Client: Which residue stands out at this site on the tRNA methyltransferase from Parageobacillus caldoxylosilyticus?

Consultant: A phenylalanine in the target's last helix, surrounded by aliphatic side chains from all three CDR loops of the starting nanobody. All structures and outcomes here are computed, so experiments might disagree.

Client: Here is the target: MNFYQQLVQQKLKTITPEELVSYSHDYNIPLTVEQAKKILHIARTNKINVFDPQERKKWVKELAKITSPQVAKKANELFLKFVNKK

And the starting nanobody, numbered sequentially rather than by an antibody scheme: QVQLQESGGGLVQPGGSLRLSCAASGSFFKPILMGWYRQTPGNQRELVATILLRTFTAYADSLKGRFTISRENAENTVYLQMNSLKPEDTAIYYCKYIVLLRNGNVETYWGQGTQVTVSS

This is the structural model for those sequences.
């Protein structure tokens, strides 16, 4: 099991849309509070594992619908750059 | 370039406490992960504690309750509070940053290490 999966899953249960916007802003990923609400709703109901490549691909498509292809691509690229570092 | 400077190591008696700090200097946009690892001679570095994205803390299972990782919001500094120290905690402690650079690249940096010695 990925070291960070349990922490992310637990935080996902309690994170607010405003906190998600704050995190995205820290890394120059534009996100509105309304978009954050939709993202959190889908993430909580579908229990997506972003550390699994097949599930992440589906998740990126959902992010693109909620935000834009450009924002979803930027978020996915940052995530991949991070997980490829030890 | 990014440089990491650890401080706060030293000699302490069993049951004592130490606070390690690691300050990052240089040009980068944001830290993604900050953490502490330790190493004894002949062994690989092992995880002690990390903070991911300002708030997601994680600890090695054997160290829960004795060690606390924290960060300074206004500066790029991470701390490790070590309580109830035992001789087996003797090691070189290294800080690690994974950072987002302004050019969009993500890079890993390690400090030079600070010695912690727990003995009578």
């Amino acid at each position: 099991m990925n070291f960070y999966q349990q922490l992310v899953q637990q935080k996902l249960k309690t994170i607010t849309p405003e906190e998600l916007v704050s995190y995205s802003h820290d890394y120059n990923i534009p996100l509105t509070v309304e978009q954050a609400k939709k993202i959190l709703h889908i993430a909580r109901t579908n229990k997506i594992n972003v550390f699994d490549p097949q599930e992440r691909k589906k998740w990126v498509k959902e992010l693109a619908k909620i935000t834009s292809p450009q924002v979803a691509k930027k978020a996915n690229e940052l995530f991949l750059k991070f997980v490829n570092k030890k | 370039q990014v440089q990491l400077q650890e401080s706060g190591g030293g000699l302490v008696q069993p049951g004592g406490s130490l606070r390690l700090s690691c300050a990052a200097s240089g040009s980068f946009f944001k830290p993604i992960l900050m953490g502490w690892y330790r190493q004894t001679p002949g062994n690989q570095r092992e995880l002690v504690a990390t903070i991911l994205l300002r708030t997601f803390t994680a600890y090695a299972d054997s160290l829960k309750g004795r060690f606390t990782i924290s960060r300074e919001n206004a500066e790029n500094t991470v701390y490790l509070q070590m309580n109830s120290l035992k001789p087996e905690d003797t090691a070189i402690y290294y800080c690690k940053y994974i950072v987002l650079l302004r050019n969009g690249n993500v890079e890993t940096y390690w400090g030079q290490g600070t010695q912690v010695t727990v003995s009578s």

Consultant: That phenylalanine is the target's F82. The site also offers aromatics (F3, Y4, Y23, Y27), acidic D26, and lysines K81, K85 and K86. Each round alters the nanobody and is compared with the best design so far.

Client: Summarise the binding consequence of E107D.

Consultant: Predicted binding is essentially unaltered. Either acid at this CDR3 position forms a salt bridge with the target's K85, whose flexibility probably accommodates both lengths. E107 stays.

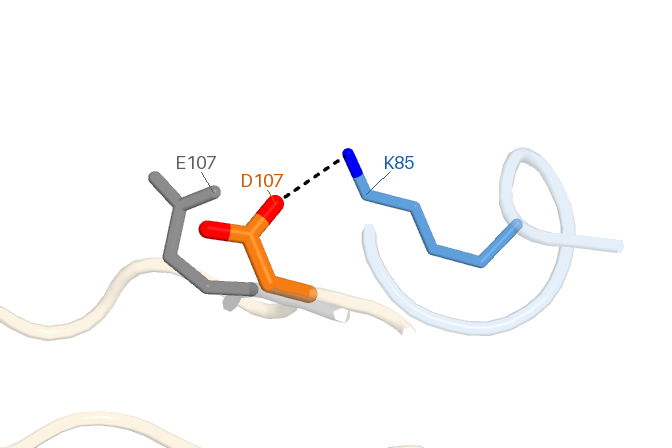
E107D beside K85, with the old side chain gray, the new one orange and target residues blue. These views use one predicted model apiece and draw its polar contacts as dashes; the text goes by what most predictions agree on, which may be fewer bonds.

Client: Explain what K30F+L100Y does to binding.

Consultant: It greatly impairs predicted binding. K30 in CDR1 lay against the target's D26 and Y27, and L100 in CDR3 against its L78. The variant has no reliable pose, and either aromatic could be responsible.

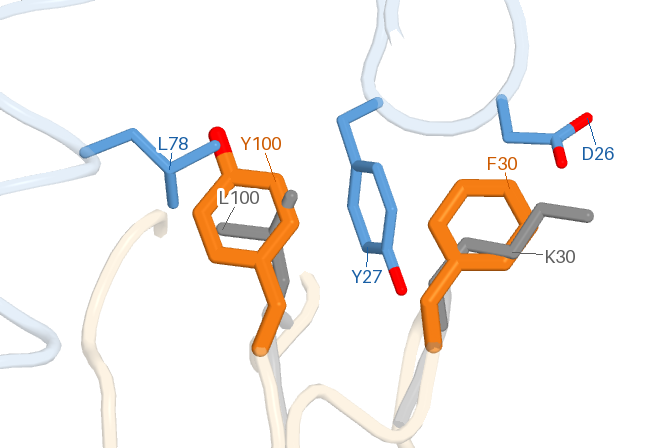
K30F+L100Y with target residues D26, Y27 and L78.

Client: Is A58G worth synthesizing for tighter binding?

Consultant: Likely yes: predicted binding improves, making this the best design so far. Alanine in CDR2 rested on the target's F3 and L7, which glycine only grazes. Nearby, L53 gains contact with the target's Y23, and F56 with its L7. Losing the methyl may let the loop settle, although those contacts also appeared with E107D, without benefit.

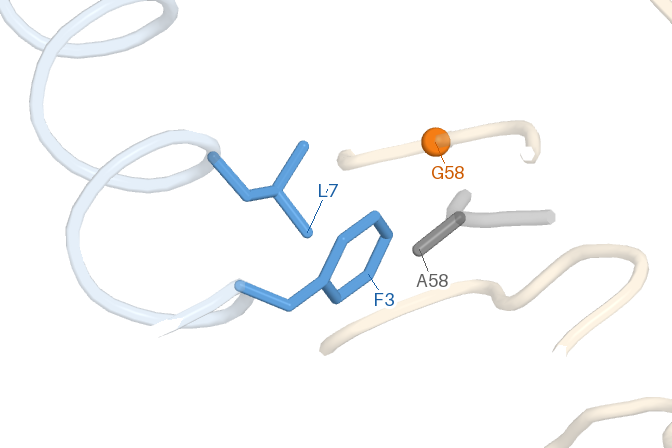
A58G with target residues F3 and L7.

Client: How would you sum up L52P+G104Q?

Consultant: Sharply reduced binding is predicted, with no dependable pose. L52 in CDR2 touched the target's L7 and F82, while the backbone of G104 in CDR3 hydrogen-bonded to its K81. Either substitution could distort its loop.

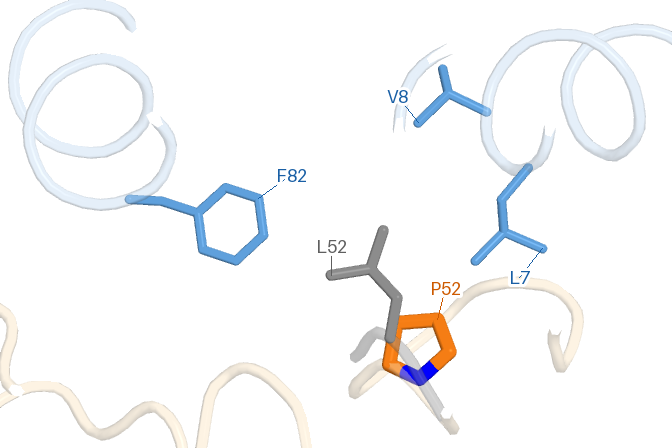
L52P laid onto the earlier pose, with target residues L7, V8 and F82.

Client: What does T55D do?

Consultant: It greatly enhances predicted binding and joins A58G in the best design so far. This CDR2 position keeps its hydrogen bond to the target's Y23 and now also presses against that residue, while the nanobody's F29 leaves target N28. A short carboxylate may be a better partner for the tyrosine hydroxyl.

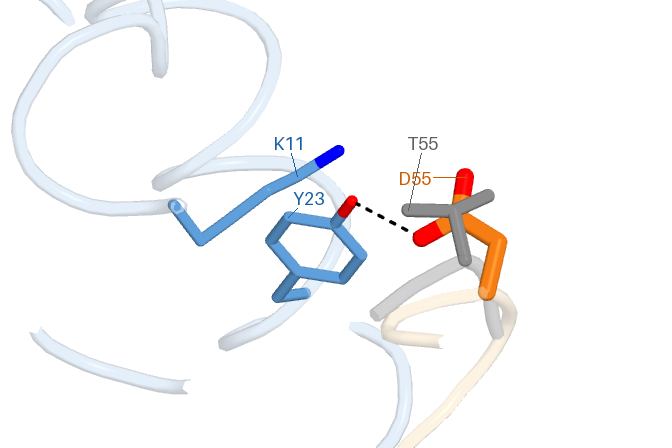
T55D with target residues K11 and Y23.

Client: Would L33F be worth making?

Consultant: No, it is expected to bind worse. Both side chains at this CDR1 position meet the target's Y4 and F82, so the contacts leave the loss unexplained. Leucine may simply fit better.

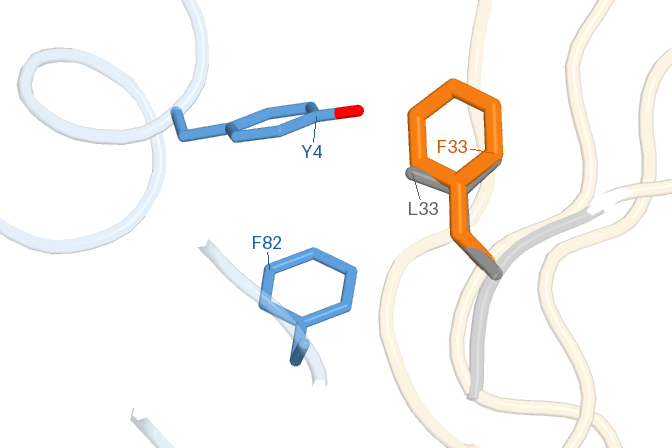
L33F with target residues Y4 and F82.

Client: Summarise the effect of L52D.

Consultant: Much weaker predicted binding, and no trustworthy pose. Leucine covered the target's L7 and F82, and burying a charge against those nonpolar side chains is probably costly.

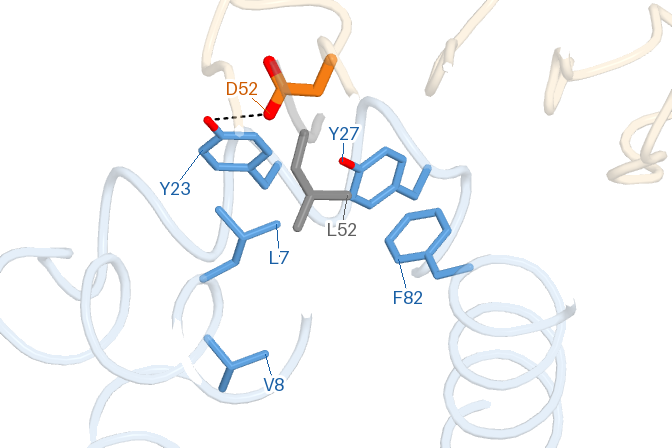
L52D with target residues L7, V8, Y23, Y27 and F82.

Client: Explain how I98R affects binding.

Consultant: It severely impairs modelled binding, leaving the pose uncertain. Isoleucine in CDR3 sat against the target's F82 and K85. Arginine plausibly brings too much length and positive charge to this lysine-rich stretch.

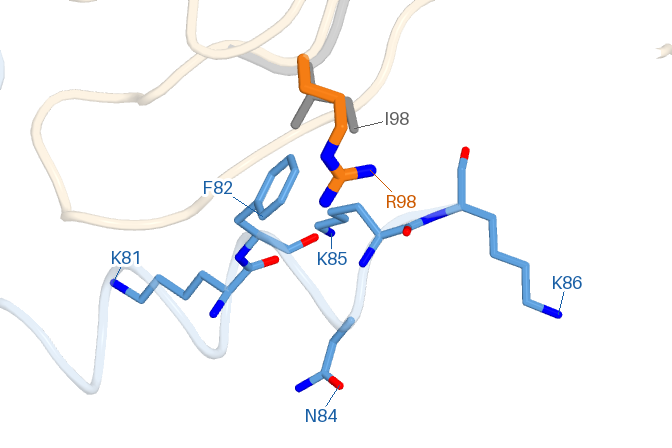
I98R laid onto the earlier pose, with target residues K81, F82, N84, K85 and K86.

Client: Does V106D merit synthesis?

Consultant: No, it is predicted to bind far worse. Valine in CDR3 touched the target's K81 and made a backbone hydrogen bond to K85. Aspartate loses that bond but forms salt bridges with both lysines. Despite other new contacts, the nanobody's L33 and I98 come off F82, and L53 off Y23. The charge pairs seem to cost more valuable hydrophobic packing.

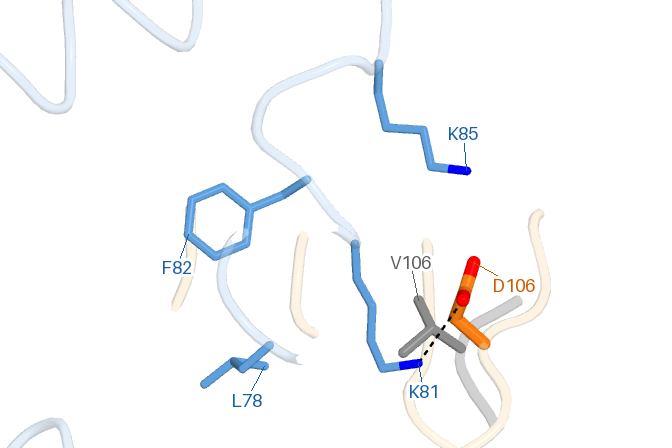
V106D with target residues L78, K81, F82 and K85.

Client: What is the consequence of F56I+I98V?

Consultant: Enhanced predicted binding, so both enter the best design so far. In CDR2, I56 keeps the target's K11 and Y23 but gives up L7. V98 keeps K85 but gives up F82. The nanobody's K96 gains packing against K86, and its T108 bonds to the K85 backbone, while V106 loses its hydrogen bond to K85. Smaller side chains may let the loops reseat, but neither substitution can be credited alone.

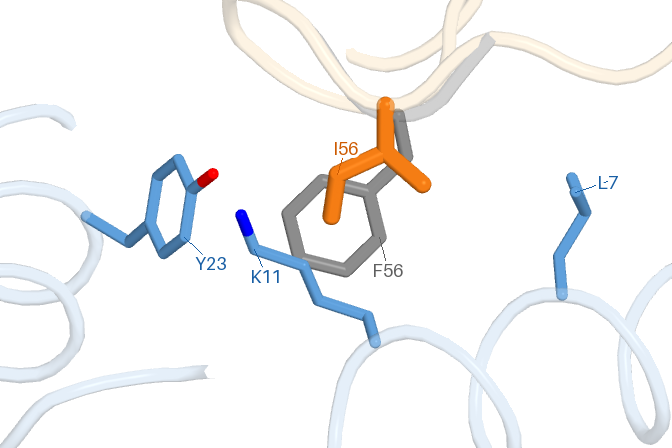
F56I with target residues L7, K11 and Y23.

Client: What does L52F+G58W do to binding?

Consultant: It strongly impairs it in the prediction. F52 keeps the target's F82 and adds L7, and W58 lies on F3, which glycine hardly reached. However, the nanobody's K96 and V98 lose their packing against K86 and K85. The combined bulk may push CDR3 out of place.

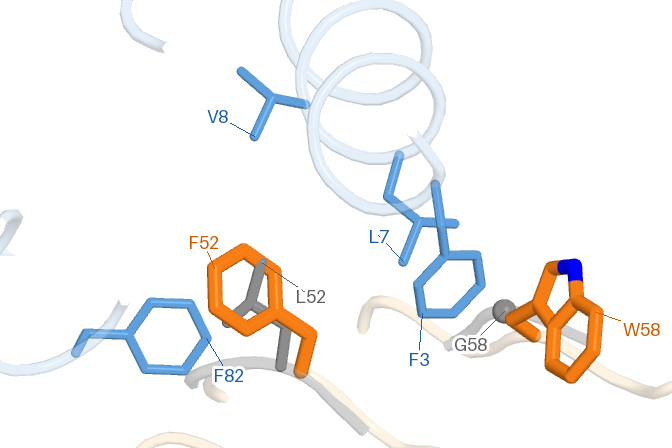
L52F+G58W with target residues F3, L7, V8 and F82.

Client: Is R54V worth synthesizing?

Consultant: No, far weaker binding is expected. This CDR2 arginine hydrogen-bonded to the target's S22, lay against Y23 and formed a salt bridge with D26. Valine offers only nonpolar contact with K11 and Y23, and neighbouring D55 and I56 lose their packing on Y23. Arginine appears to anchor the loop.

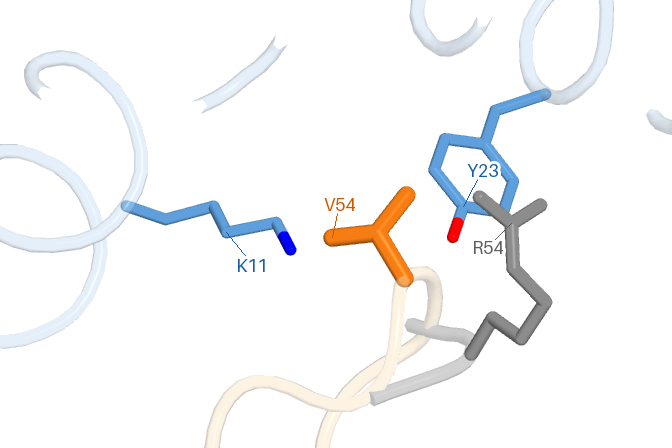
R54V with target residues K11 and Y23, the old binder laid onto the new pose.

Client: Summarise the result of L53F+D55E.

Consultant: Reduced predicted binding. Like leucine, F53 in CDR2 meets the target's Y23 and Y27. E55 keeps the hydrogen bond to Y23 but loses the packing and approaches the target's acidic E19. Repulsion is plausible, though F53 could also contribute.

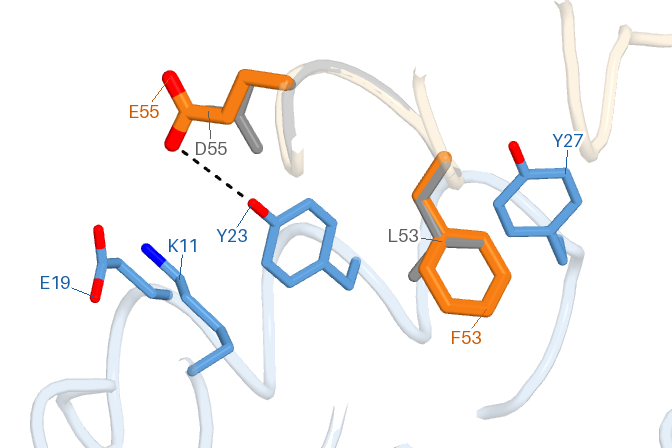
L53F+D55E with target residues K11, E19, Y23 and Y27.

Client: Explain the effect of F29E.

Consultant: It leaves predicted binding about unchanged, so F29 stays. This CDR1 residue only skimmed the target's D26, Y27 and N28, and glutamate just skims N28. The nanobody's L100 also leaves target L78, at no apparent cost.

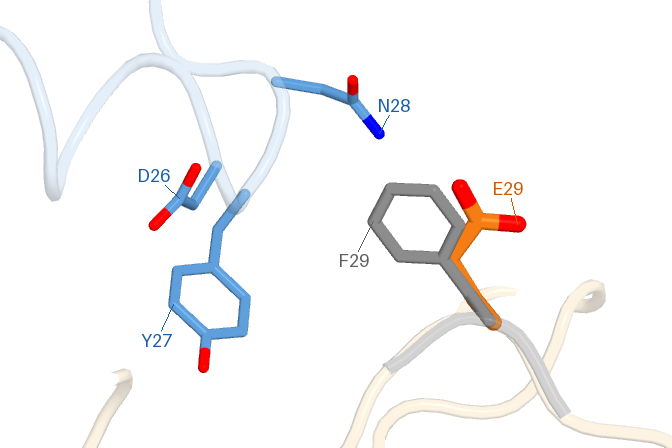
F29E with target residues D26, Y27 and N28.

Client: Should I make K30G for tighter binding?

Consultant: No, the prediction is worse binding. Lysine lay against the target's D26 and Y27, whereas glycine makes no lasting contact. The nanobody's I32 and L100 pick up Y27, apparently without compensating.

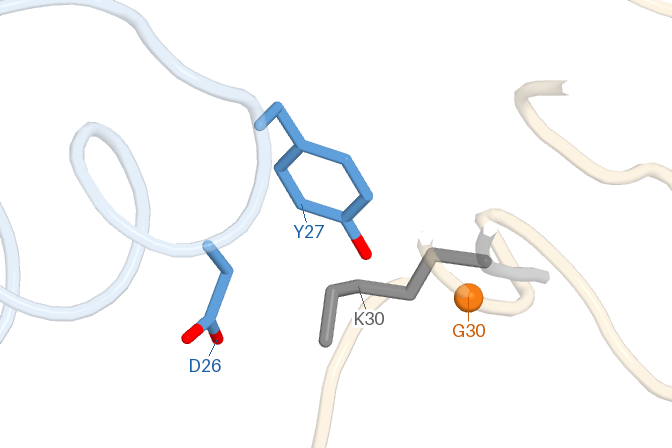
K30G with target residues D26 and Y27.

Client: How does F29L+T57N come out?

Consultant: Computed binding is much the same, and neither is kept. L29 only brushes the target's N28, and position 57 in CDR2 brushes its L7 before and after. Both seem peripheral.

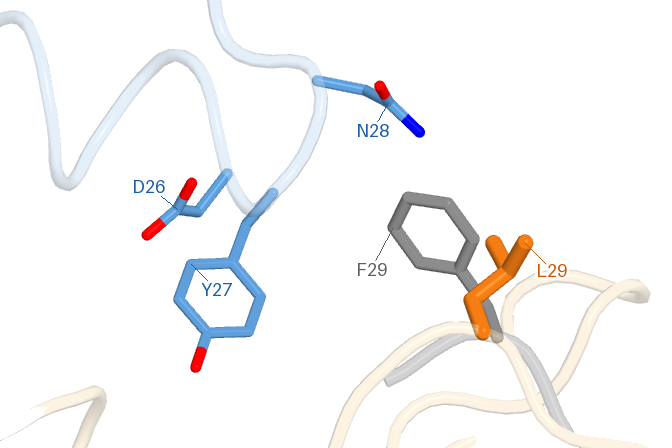
F29L with target residues D26, Y27 and N28.

Client: What does L53K do?

Consultant: It heavily impairs predicted binding, and no convincing pose emerges. Leucine nestled against the target's Y23 and Y27, a spot that probably prefers a nonpolar side chain to a charged amine.

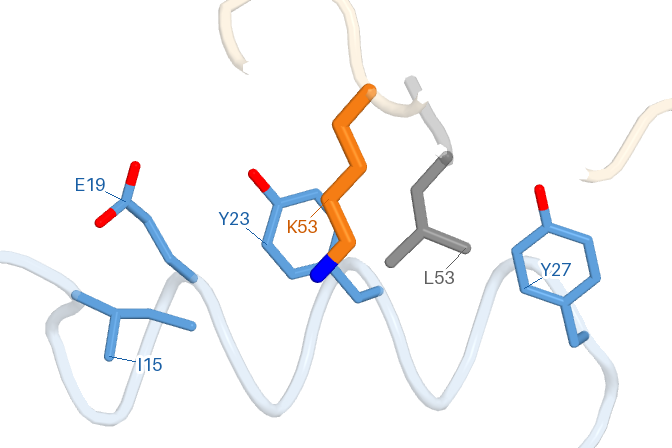
L53K laid onto the earlier pose, with target residues I15, E19, Y23 and Y27.

Client: Is Y59V worth making?

Consultant: Probably not; predicted binding looks unchanged. Either residue at this CDR2 position scarcely reaches the target's F3, so there is little to gain or lose.

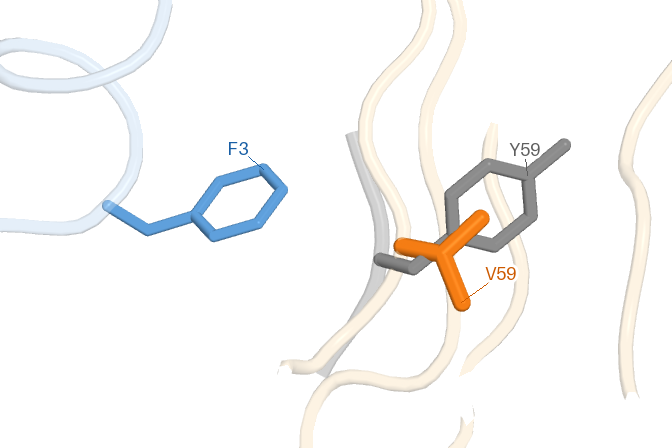
Y59V with target residue F3.

Client: Summarise the binding consequence of G58I.

Consultant: Greatly reduced predicted binding, without a reliable pose. Glycine just clears the target's F3 and L7, so branched isoleucine probably crowds them. That fits glycine beating alanine, and the poor showing of the variant containing W58.

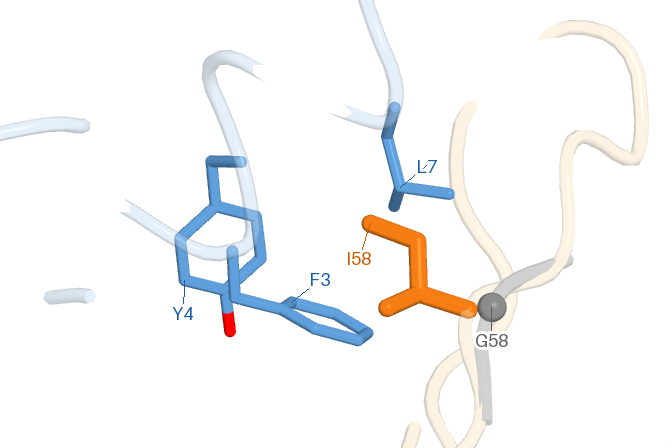
G58I laid onto the earlier pose, with target residues F3, Y4 and L7.

Client: Which design is best overall?

Consultant: T55D+F56I+A58G+I98V, which has a confidently modelled interface and is predicted to bind far better than the start: QVQLQESGGGLVQPGGSLRLSCAASGSFFKPILMGWYRQTPGNQRELVATILLRDITGYADSLKGRFTISRENAENTVYLQMNSLKPEDTAIYYCKYVVLLRNGNVETYWGQGTQVTVSS

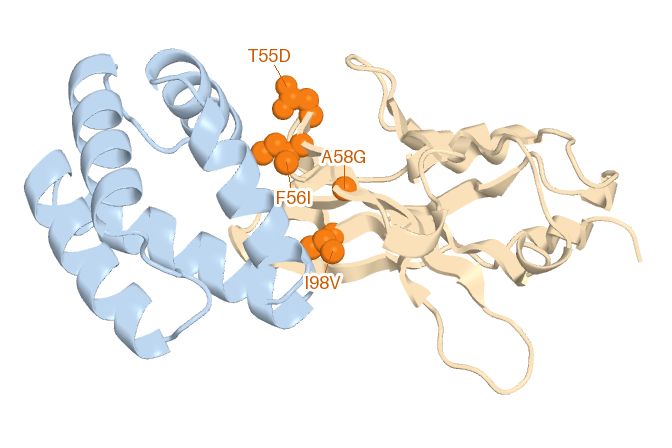
The final complex, with the target pale blue, the binder pale orange and side chains that differ from the start as orange spheres.

Client: So what does this target want from a binder?

Consultant: The predictions favor aliphatic side chains against its aromatics: leucines at nanobody positions 33 and 52 on F82, and at 53 on Y23 and Y27. They favor R54 reaching the target's S22 and D26, a short acid at 55 bonding to Y23, and K30 along D26 and Y27. Glycine suits 58, facing F3 and L7, and I56 and V98 do well as a pair. Valine suits 106 beside the target's lysines, while 107 accepts either acid. Positions 29, 57 and 59 look tolerant.

They disfavor extra bulk at 33 or 58 and the charges tried at 52, 53, 98 and 106, even when new salt bridges form.